The target was a PaaI family thioesterase from Candidatus Aeolococcaceae. Its binding site comprised an exposed strand near the amino terminus, the helix following it, and a neighbouring patch formed by another strand and helix.

Target sequence: MSDPIGTTIDEAELDLLAGSEFLRLLGCHFDEAGPTRMTGWLEVGPQHHQPFGLLHGGVLASVVETFASVGAWLAVRDSGRSAVGVANSTDFLRSTSSGRLDVVAAAVFQGRSQQLWDVTITRSTDGRDVARGRVRLQNIDSR

The starting design, a 64-residue minibinder, met this site with its first helix and third strand.

Starting sequence: LSFVDLVNVVQQLRDEIYDSIREARELGDRVRYFPYYSKSRGKYFVAVLRVEKSGKATLTIYEL

Backbone model:
């Protein structure tokens, strides 16, 4: 007979995982999370809009960065490292103003020093691409 | 607990957890419980906050 196993974090880990006000504004949800693949989604709302009511391109780039960064970190965390984004190239392919967006991120290259991740964001309603991005990340020693 | 579930619980309960840490440091309330249902994951969790006399805080998250 064994007790339930919980996951314990200290305050420094809590600060890292809780994220910033910016990450909470993005509102990303993760469905799959692993060292070579991430999937998830977000619901577009007024907080994501540019002044004329369309989804801000910067939000798309930020979602791309977030999914790539988490996946990249998962790839190196067991070796005592983390990953820091050093370049983000995101193409904005279609406008949207509301609704659910699906996100898929996949590792393209994972070397000792750097990782490259591709991220595609699609509309849930029709499966069409809204954005495609590529993020390069630098692996670094973590504390 | 999976990384996805850990992040989702922490981010959803962030304000409540930080408010409770501050309150526990002021009032000496050493343990606080935060139940949470993740609709997207279809799972129930409880987060348990412990604040020591020194002020040190830890959070343990269980899947129910």
């Amino acid at each position: 007979m064994s007790d339930p196993i919980g996951t314990t974090i200290d305050e420094a880990e809590l600060d890292l995982l809780a994220g910033s006000e910016f990450l909470r504004l993005l509102g990303c949800h993760f469905d799959e999370a692993g060292p070579t693949r991430m999937t998830g989604w977000l619901e577009v709302g007024p907080q994501h809009h540019q002044p004329f009511g369309l989804l801000h391109g910067g939000v798309l780039a930020s979602v791309v960065e977030t999914f790539a960064s988490v996946g990249a970190w998962l790839a190196v965390r067991d070796s005592g490292r983390s990953a820091v984004g050093v370049a983000n190239s995101t193409d904005f392919l279609r406008s949207t103003s509301s609704g659910r967006l699906d996100v898929v991120a996949a590792a393209v290259f994972q070397g000792r020093s750097q990782q490259l991740w591709d991220v595609t964001i699609t509309r849930s309603t029709d499966g069409r691409d809204v954005a495609r991005g590529r993020v390069r990340l630098q692996n670094i020693d973590s504390r | 607990l999976s990384f996805v579930d850990l992040v989702n619980v922490v981010q959803q309960l962030r304000d409540e957890i930080y408010d409770s840490i501050r309150e526990a440091r002021e009032l000496g309330d050493r343990v606080r419980y935060f139940p949470y249902y993740s609709k997207s994951r279809g799972k129930y969790f409880v987060a348990v906050l412990r604040v020591e006399k020194s002020g040190k805080a830890t959070l343990t998250i269980y899947e129910l």

All structures and outcomes here came from computation, and no affinity was measured. Each step mutated the template, meaning the best design so far. Residues belong to the binder unless assigned to the target.

## Step 1: Position 3

Phe3, which lay against target Leu17, Ala33, Val70, Trp73 and Leu74, was changed to Asp. In the prediction, the mutant looked like a wash and was not kept. Asp3 touched target Ala33, Gly34 and Leu74, and the binder shifted, bringing Leu6 against target Trp73 and Arg77, which perhaps compensated for the lost ring.

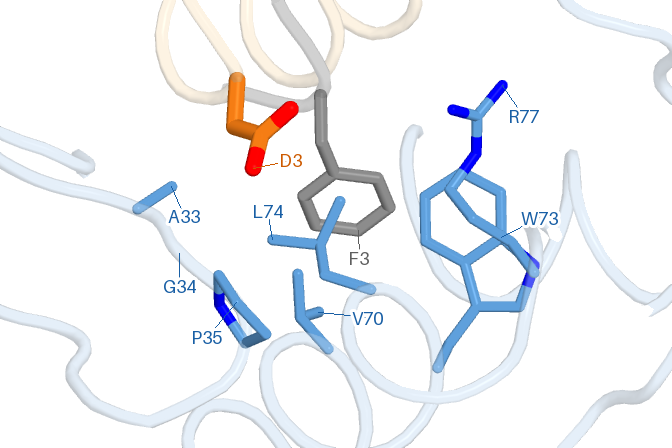
Phe3 to Asp near target Ala33, Trp73 and Leu74, with the old side chain gray, the new orange and target residues blue. Dashes in these pictures mark polar contacts in a single prediction; the description keeps to bonds found in a majority of the models.

## Step 2: Positions 1, 7 and 17

Leu1 to Arg, Val7 to Ala and Ile17 to Tyr came together. Leu1 had touched target Thr7, Val7 had grazed target Leu17 and Phe30, and Ile17 had met target Leu14. The mutations gave looser predicted binding. No reliable pose emerged to show which was responsible.

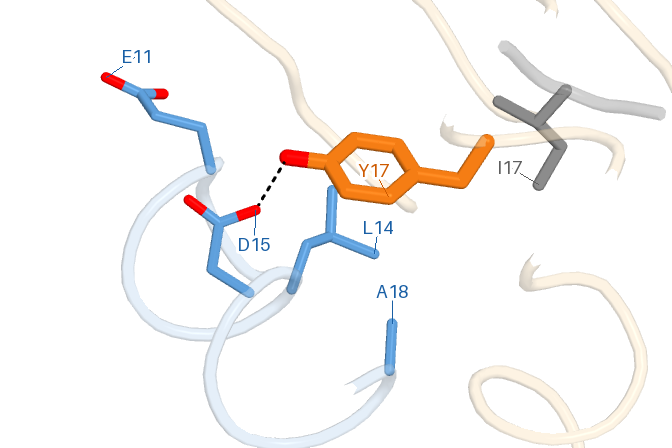
Ile17 to Tyr near target Leu14 and Ala18.

## Step 3: Position 4

Val4, resting on target Phe30 from the start of the helix, became Thr. Binding was expected to be much stronger, and this variant became the template. Thr4 contacted target Glu32 and hydrogen-bonded to the backbone of target Ala33. Threonine resembles valine in shape but carries a hydroxyl, which probably suited this exposed backbone.

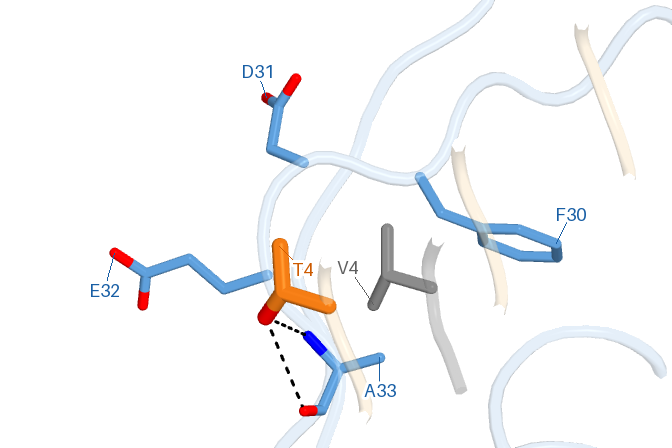
Val4 to Thr beside target Phe30, Glu32 and Ala33.

## Step 4: Positions 4, 58 and 61

Thr4 to Val was combined with Thr58 to Leu and Ile61 to Leu. Thr4 had bonded to target Ala33, Thr58 had brushed the target's first strand, and Ile61 had paired with the backbone of target Thr7. The swaps left a far weaker predicted binder. No dependable pose was found, though removing the hydroxyl plausibly contributed.

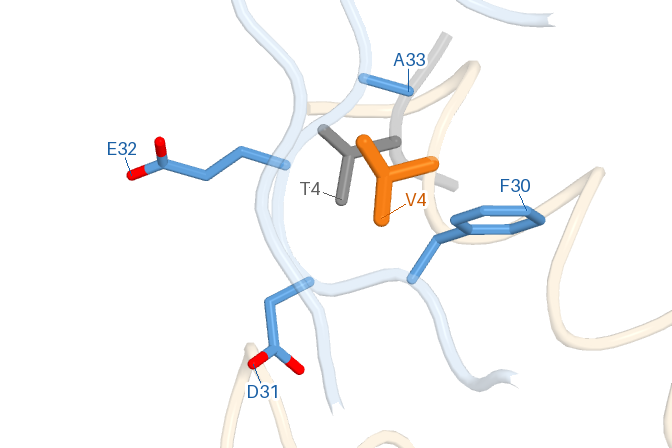
Thr4 to Val beside target Glu32 and Ala33.

## Step 5: Positions 1, 10 and 64

Leu1 to Tyr, Val10 to Ala and Leu64 to Asp replaced residues touching target Thr7, Leu17 and, faintly, Ser2, respectively. The modelled mutant looked like a large step backward. Its placement was uncertain, but alanine may have covered target Leu17 less well.

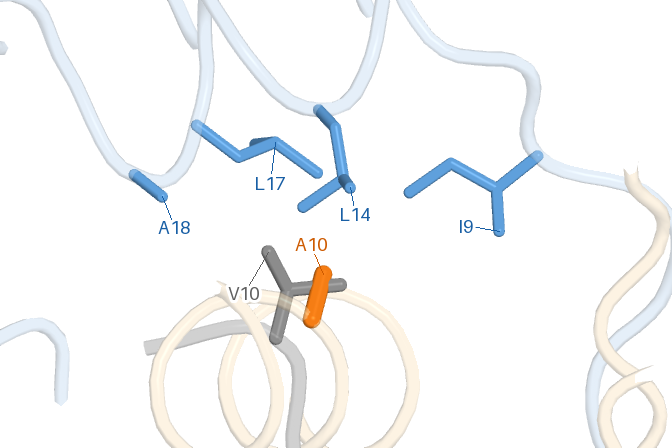
Val10 to Ala near target Leu14 and Leu17.

## Step 6: Position 3

Phe3 to Asp was repeated on the Thr4 template, where the ring met target Ala33, Gly34, Pro35 and Leu74. This time it gave much looser predicted binding. Asp3 retained only target Gly34 and Leu74, while distant Arg25 lost its salt bridge to target Glu11. The mutation's effect apparently depended on how the whole helix sat.

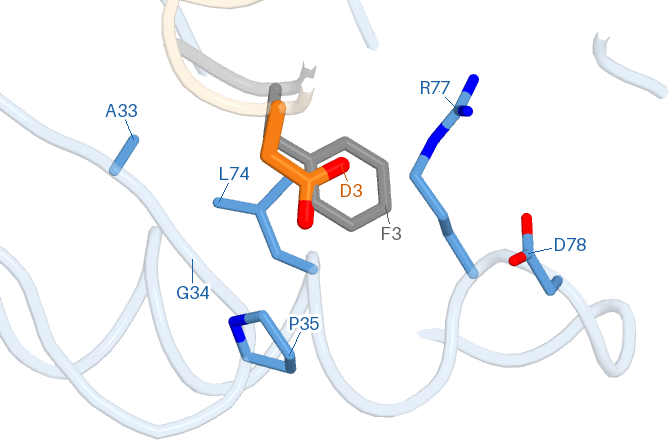
Phe3 to Asp near target Gly34, Pro35 and Leu74.

## Step 7: Positions 3, 59 and 61

Phe3 to Tyr, at the same patch, accompanied Leu59 to Val and Ile61 to Asn, whose backbones had paired with target Ile9 and Thr7. Expected binding fell far below the template's. Tyr3 gained a hydrogen bond to target Asp78, but the strand slipped two residues, pairing Val59 with target Thr7. The slip may have outweighed the new bond.

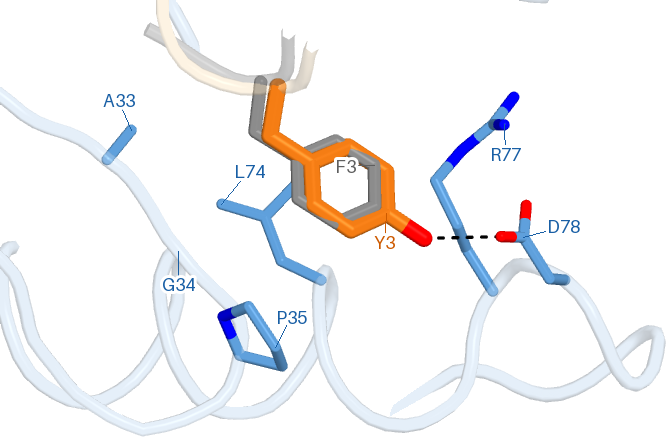
Phe3 to Tyr near target Pro35, Leu74 and Asp78.

## Step 8: Positions 18, 25 and 62

The mutations were Tyr18 to Phe, Arg25 to Asn and Tyr62 to Phe. Tyr18 had hydrogen-bonded to target Leu14 and Asp15, Arg25 had paired with target Glu11, and Tyr62 had covered target Pro4 through Gly6. The result was a much weaker predicted binder. Phe18 lay against target Arg24, Asn25 made no lasting contact, and Phe62 kept only target Pro4. The lost polar bonds were a likely cause.

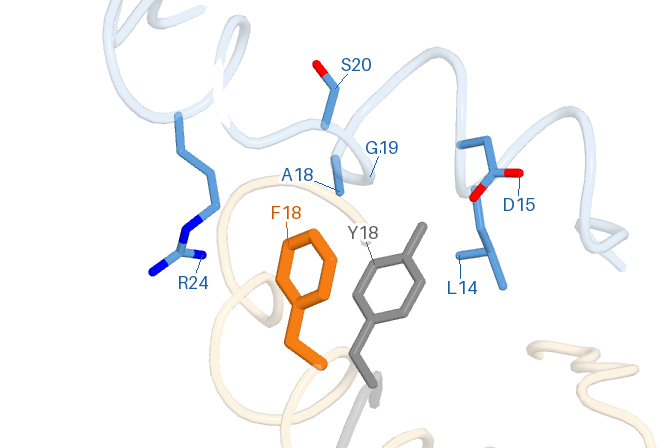
Tyr18 to Phe near target Leu14, Asp15 and Arg24.

## Step 9: Position 9

Val9, a helix residue without persistent target contact, became Ile. In the model, this looked like a step backward. Ile9 also stayed off the target, and the contacts did not explain the decline.

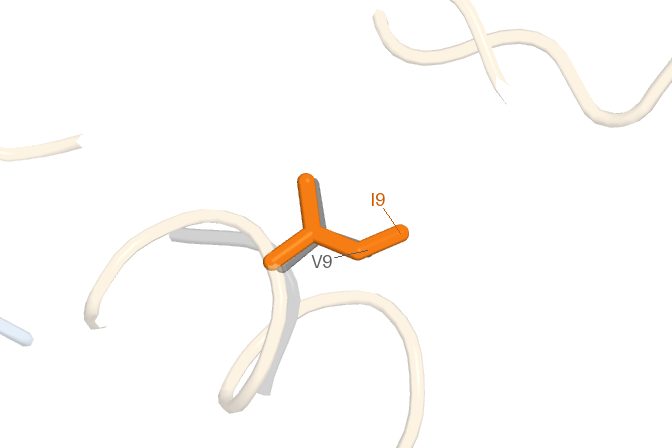
Val9 to Ile, with no target residue nearby.

## Step 10: Positions 11, 21 and 59

Gln11 to Tyr joined Ile21 to Val and Leu59 to Val. Gln11 had hydrogen-bonded to the backbone of target Cys28 and Phe30, Ile21 had skimmed target Glu11 and Leu14, and Leu59 had lain against target Ile9. Predicted binding loosened greatly. No trustworthy pose resulted, but tyrosine probably could not reproduce the amide's paired bonds.

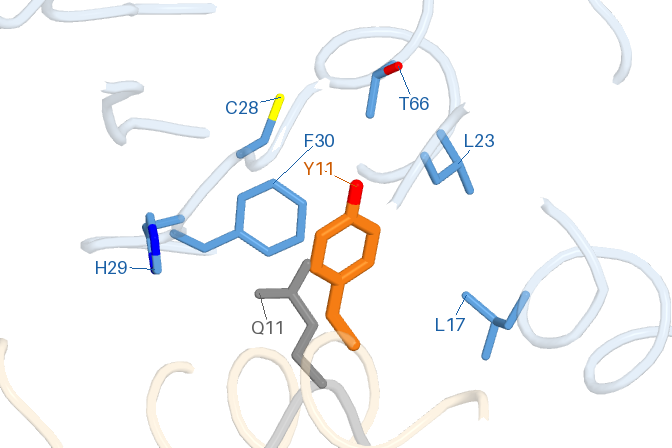
Gln11 to Tyr near target Cys28 and Phe30.

## Step 11: Positions 7, 10 and 64

Val7 to Ala, Val10 to Glu and Leu64 to Val came next. Both valines had touched target Leu17, Val7 also reaching target Phe30 and Ala33, while Leu64 had grazed target Ser2. Binding was expected to be far weaker. The variant could not be placed reliably; a smaller side chain and a new charge may both have suited this hydrophobic patch poorly.

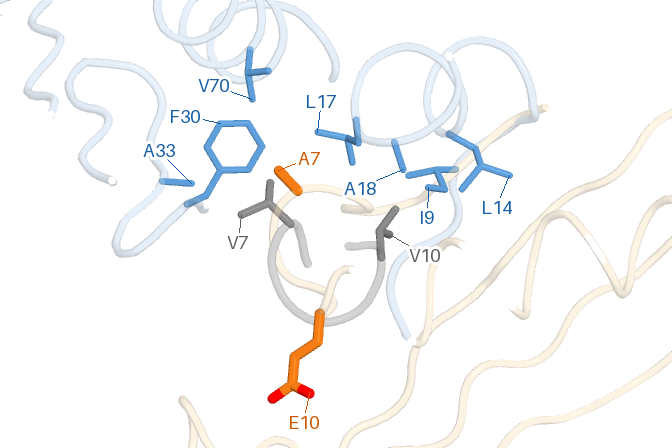
Val7 to Ala and Val10 to Glu, laid onto the earlier pose near target Leu17 and Phe30.

## Step 12: Position 28

Gly28, in a loop without stable target contact, became Lys. The swap left a weaker predicted binder. Lys28 found no partner on the target, so the contacts offered no explanation, although the loop may have preferred glycine's flexibility.

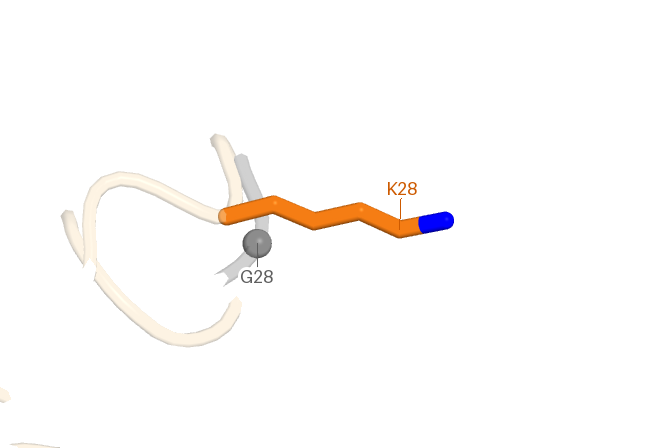
Gly28 to Lys, with no target residue nearby.

## Step 13: Position 20

Ser20 to Ala altered a helix residue with no regular target contact. The computed mutant looked like a major setback. Ala20 remained off the interface, yet Ala57 replaced Leu59 opposite target Ile9, and Thr60 lost its hold on target Thr8. Why the strand slipped was unclear.

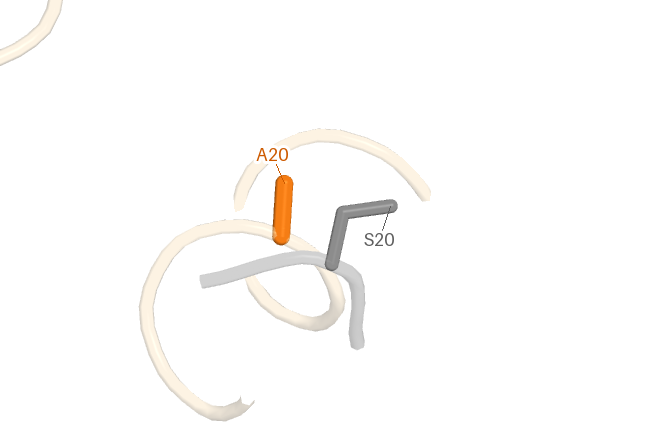
Ser20 to Ala, with no target residue nearby.

## Step 14: Positions 1, 3 and 57

Leu1 to Met, Phe3 to Asp and Ala57 to Val were combined. Leu1 had touched target Thr7, Phe3 the patch around target Gly34, and Ala57, lightly, target Asp10 and Glu11. Predicted binding tightened, and all three entered the template. Met1 kept the contact with target Thr7, and Asp3 met target Ala33, Gly34 and Leu74. Val57 rested on target Glu11 and formed a backbone hydrogen bond with it. Valine's preference for strands may have extended the pairing, though its contribution was not isolated.

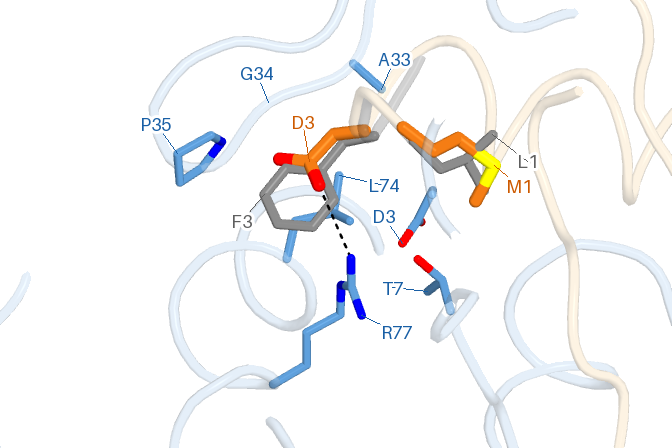
Phe3 to Asp and Leu1 to Met near target Thr7, Ala33 and Leu74.

## Step 15: Positions 6, 58 and 60

Leu6 to Gln accompanied Thr58 to Phe and Thr60 to His. Leu6 had contacted target Thr7, Ile9 and Trp73, and both threonines had met target Thr8, Thr60 with a hydrogen bond. Expected binding was much weaker than the template's. Gln6 bonded to target Arg77 but left target Ile9 and Trp73, and contact with target Thr8 nearly vanished. One new bond probably could not repay these losses.

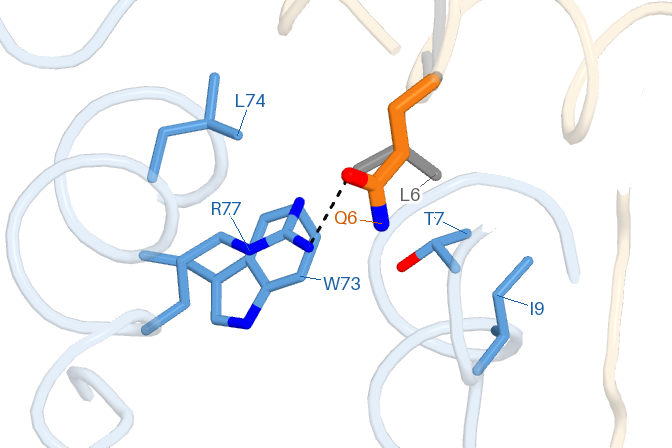
Leu6 to Gln near target Ile9, Trp73 and Arg77.

## Step 16: Positions 8, 20 and 38

Asn8 to Ser came with Ser20 to Ala and Ser38 to Val. Only Asn8 had engaged the target, bonding to the backbone of its Asp31. The swaps left an equally good predicted binder and were not kept. None of the new residues held a target contact. The Asn8 bond thus seemed dispensable here, and the contacts did not explain why Ala20 was now tolerated.

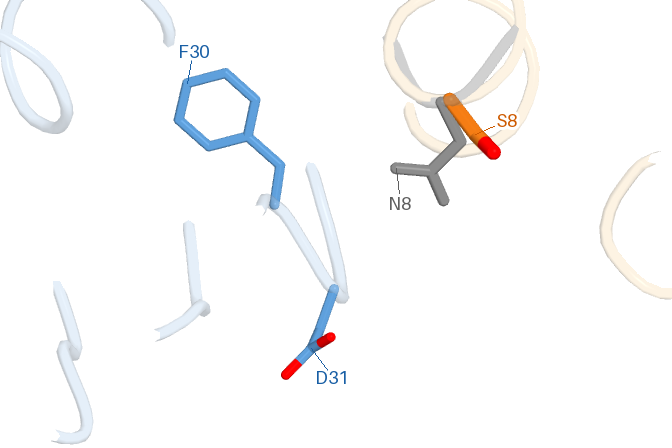
Asn8 to Ser near target Phe30 and Asp31.

## Step 17: Position 1

Met1, which lay against target Thr7, became Phe. The prediction looked like a large step backward. Phe1 made no lasting contact, Leu6 lost target Thr7, and Ile61 gained a backbone bond to target Ile5. The rigid ring may have fitted poorly and disturbed the strand pairing.

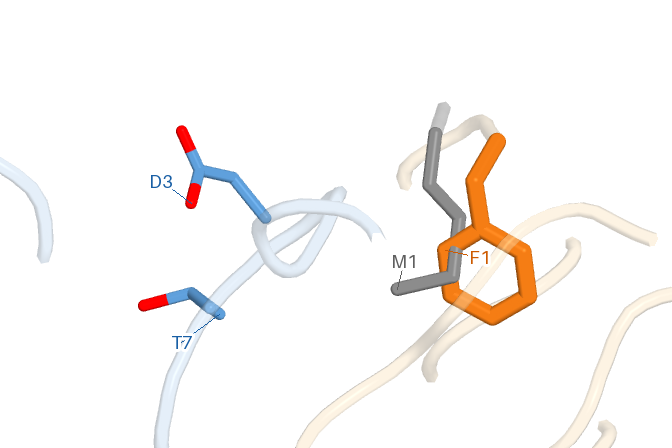
Met1 to Phe near target Asp3 and Thr7.

## The resulting design

The best design came from step 14 and was predicted to bind far better than the start. It carried Leu1 to Met, Phe3 to Asp, Val4 to Thr and Ala57 to Val.

Final sequence: MSDTDLVNVVQQLRDEIYDSIREARELGDRVRYFPYYSKSRGKYFVAVLRVEKSGKVTLTIYEL

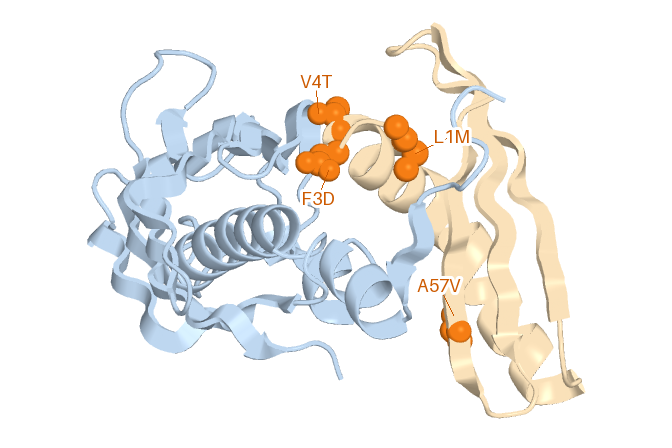
The final complex, with the target pale blue, the binder pale orange and the mutated side chains as orange spheres.

The predictions favored a binder strand paired with target Thr7, Ile9 and Glu11 through Ile61, Leu59 and Val57, with Thr60 bonding to target Thr8. Along the helix, they favored aliphatic residues at positions 6, 7 and 10 over target Ile9, Leu17, Phe30 and Trp73. Polar groups bordered this core: Gln11 reached the target backbone, Tyr18 bonded to target Asp15, and Asp15 and Arg25 formed salt bridges with target Arg24 and Glu11. Most of these preferences were inferred from contacts and combined mutations. The clearest single gain came from threonine at position 4, within reach of the backbone of target Ala33.

Position 3 accepted Phe or Asp, depending on context. The predictions argued against an aromatic residue at position 1, smaller or polar residues in the hydrophobic core, and changes that shifted the strand pairing, even from outside the interface.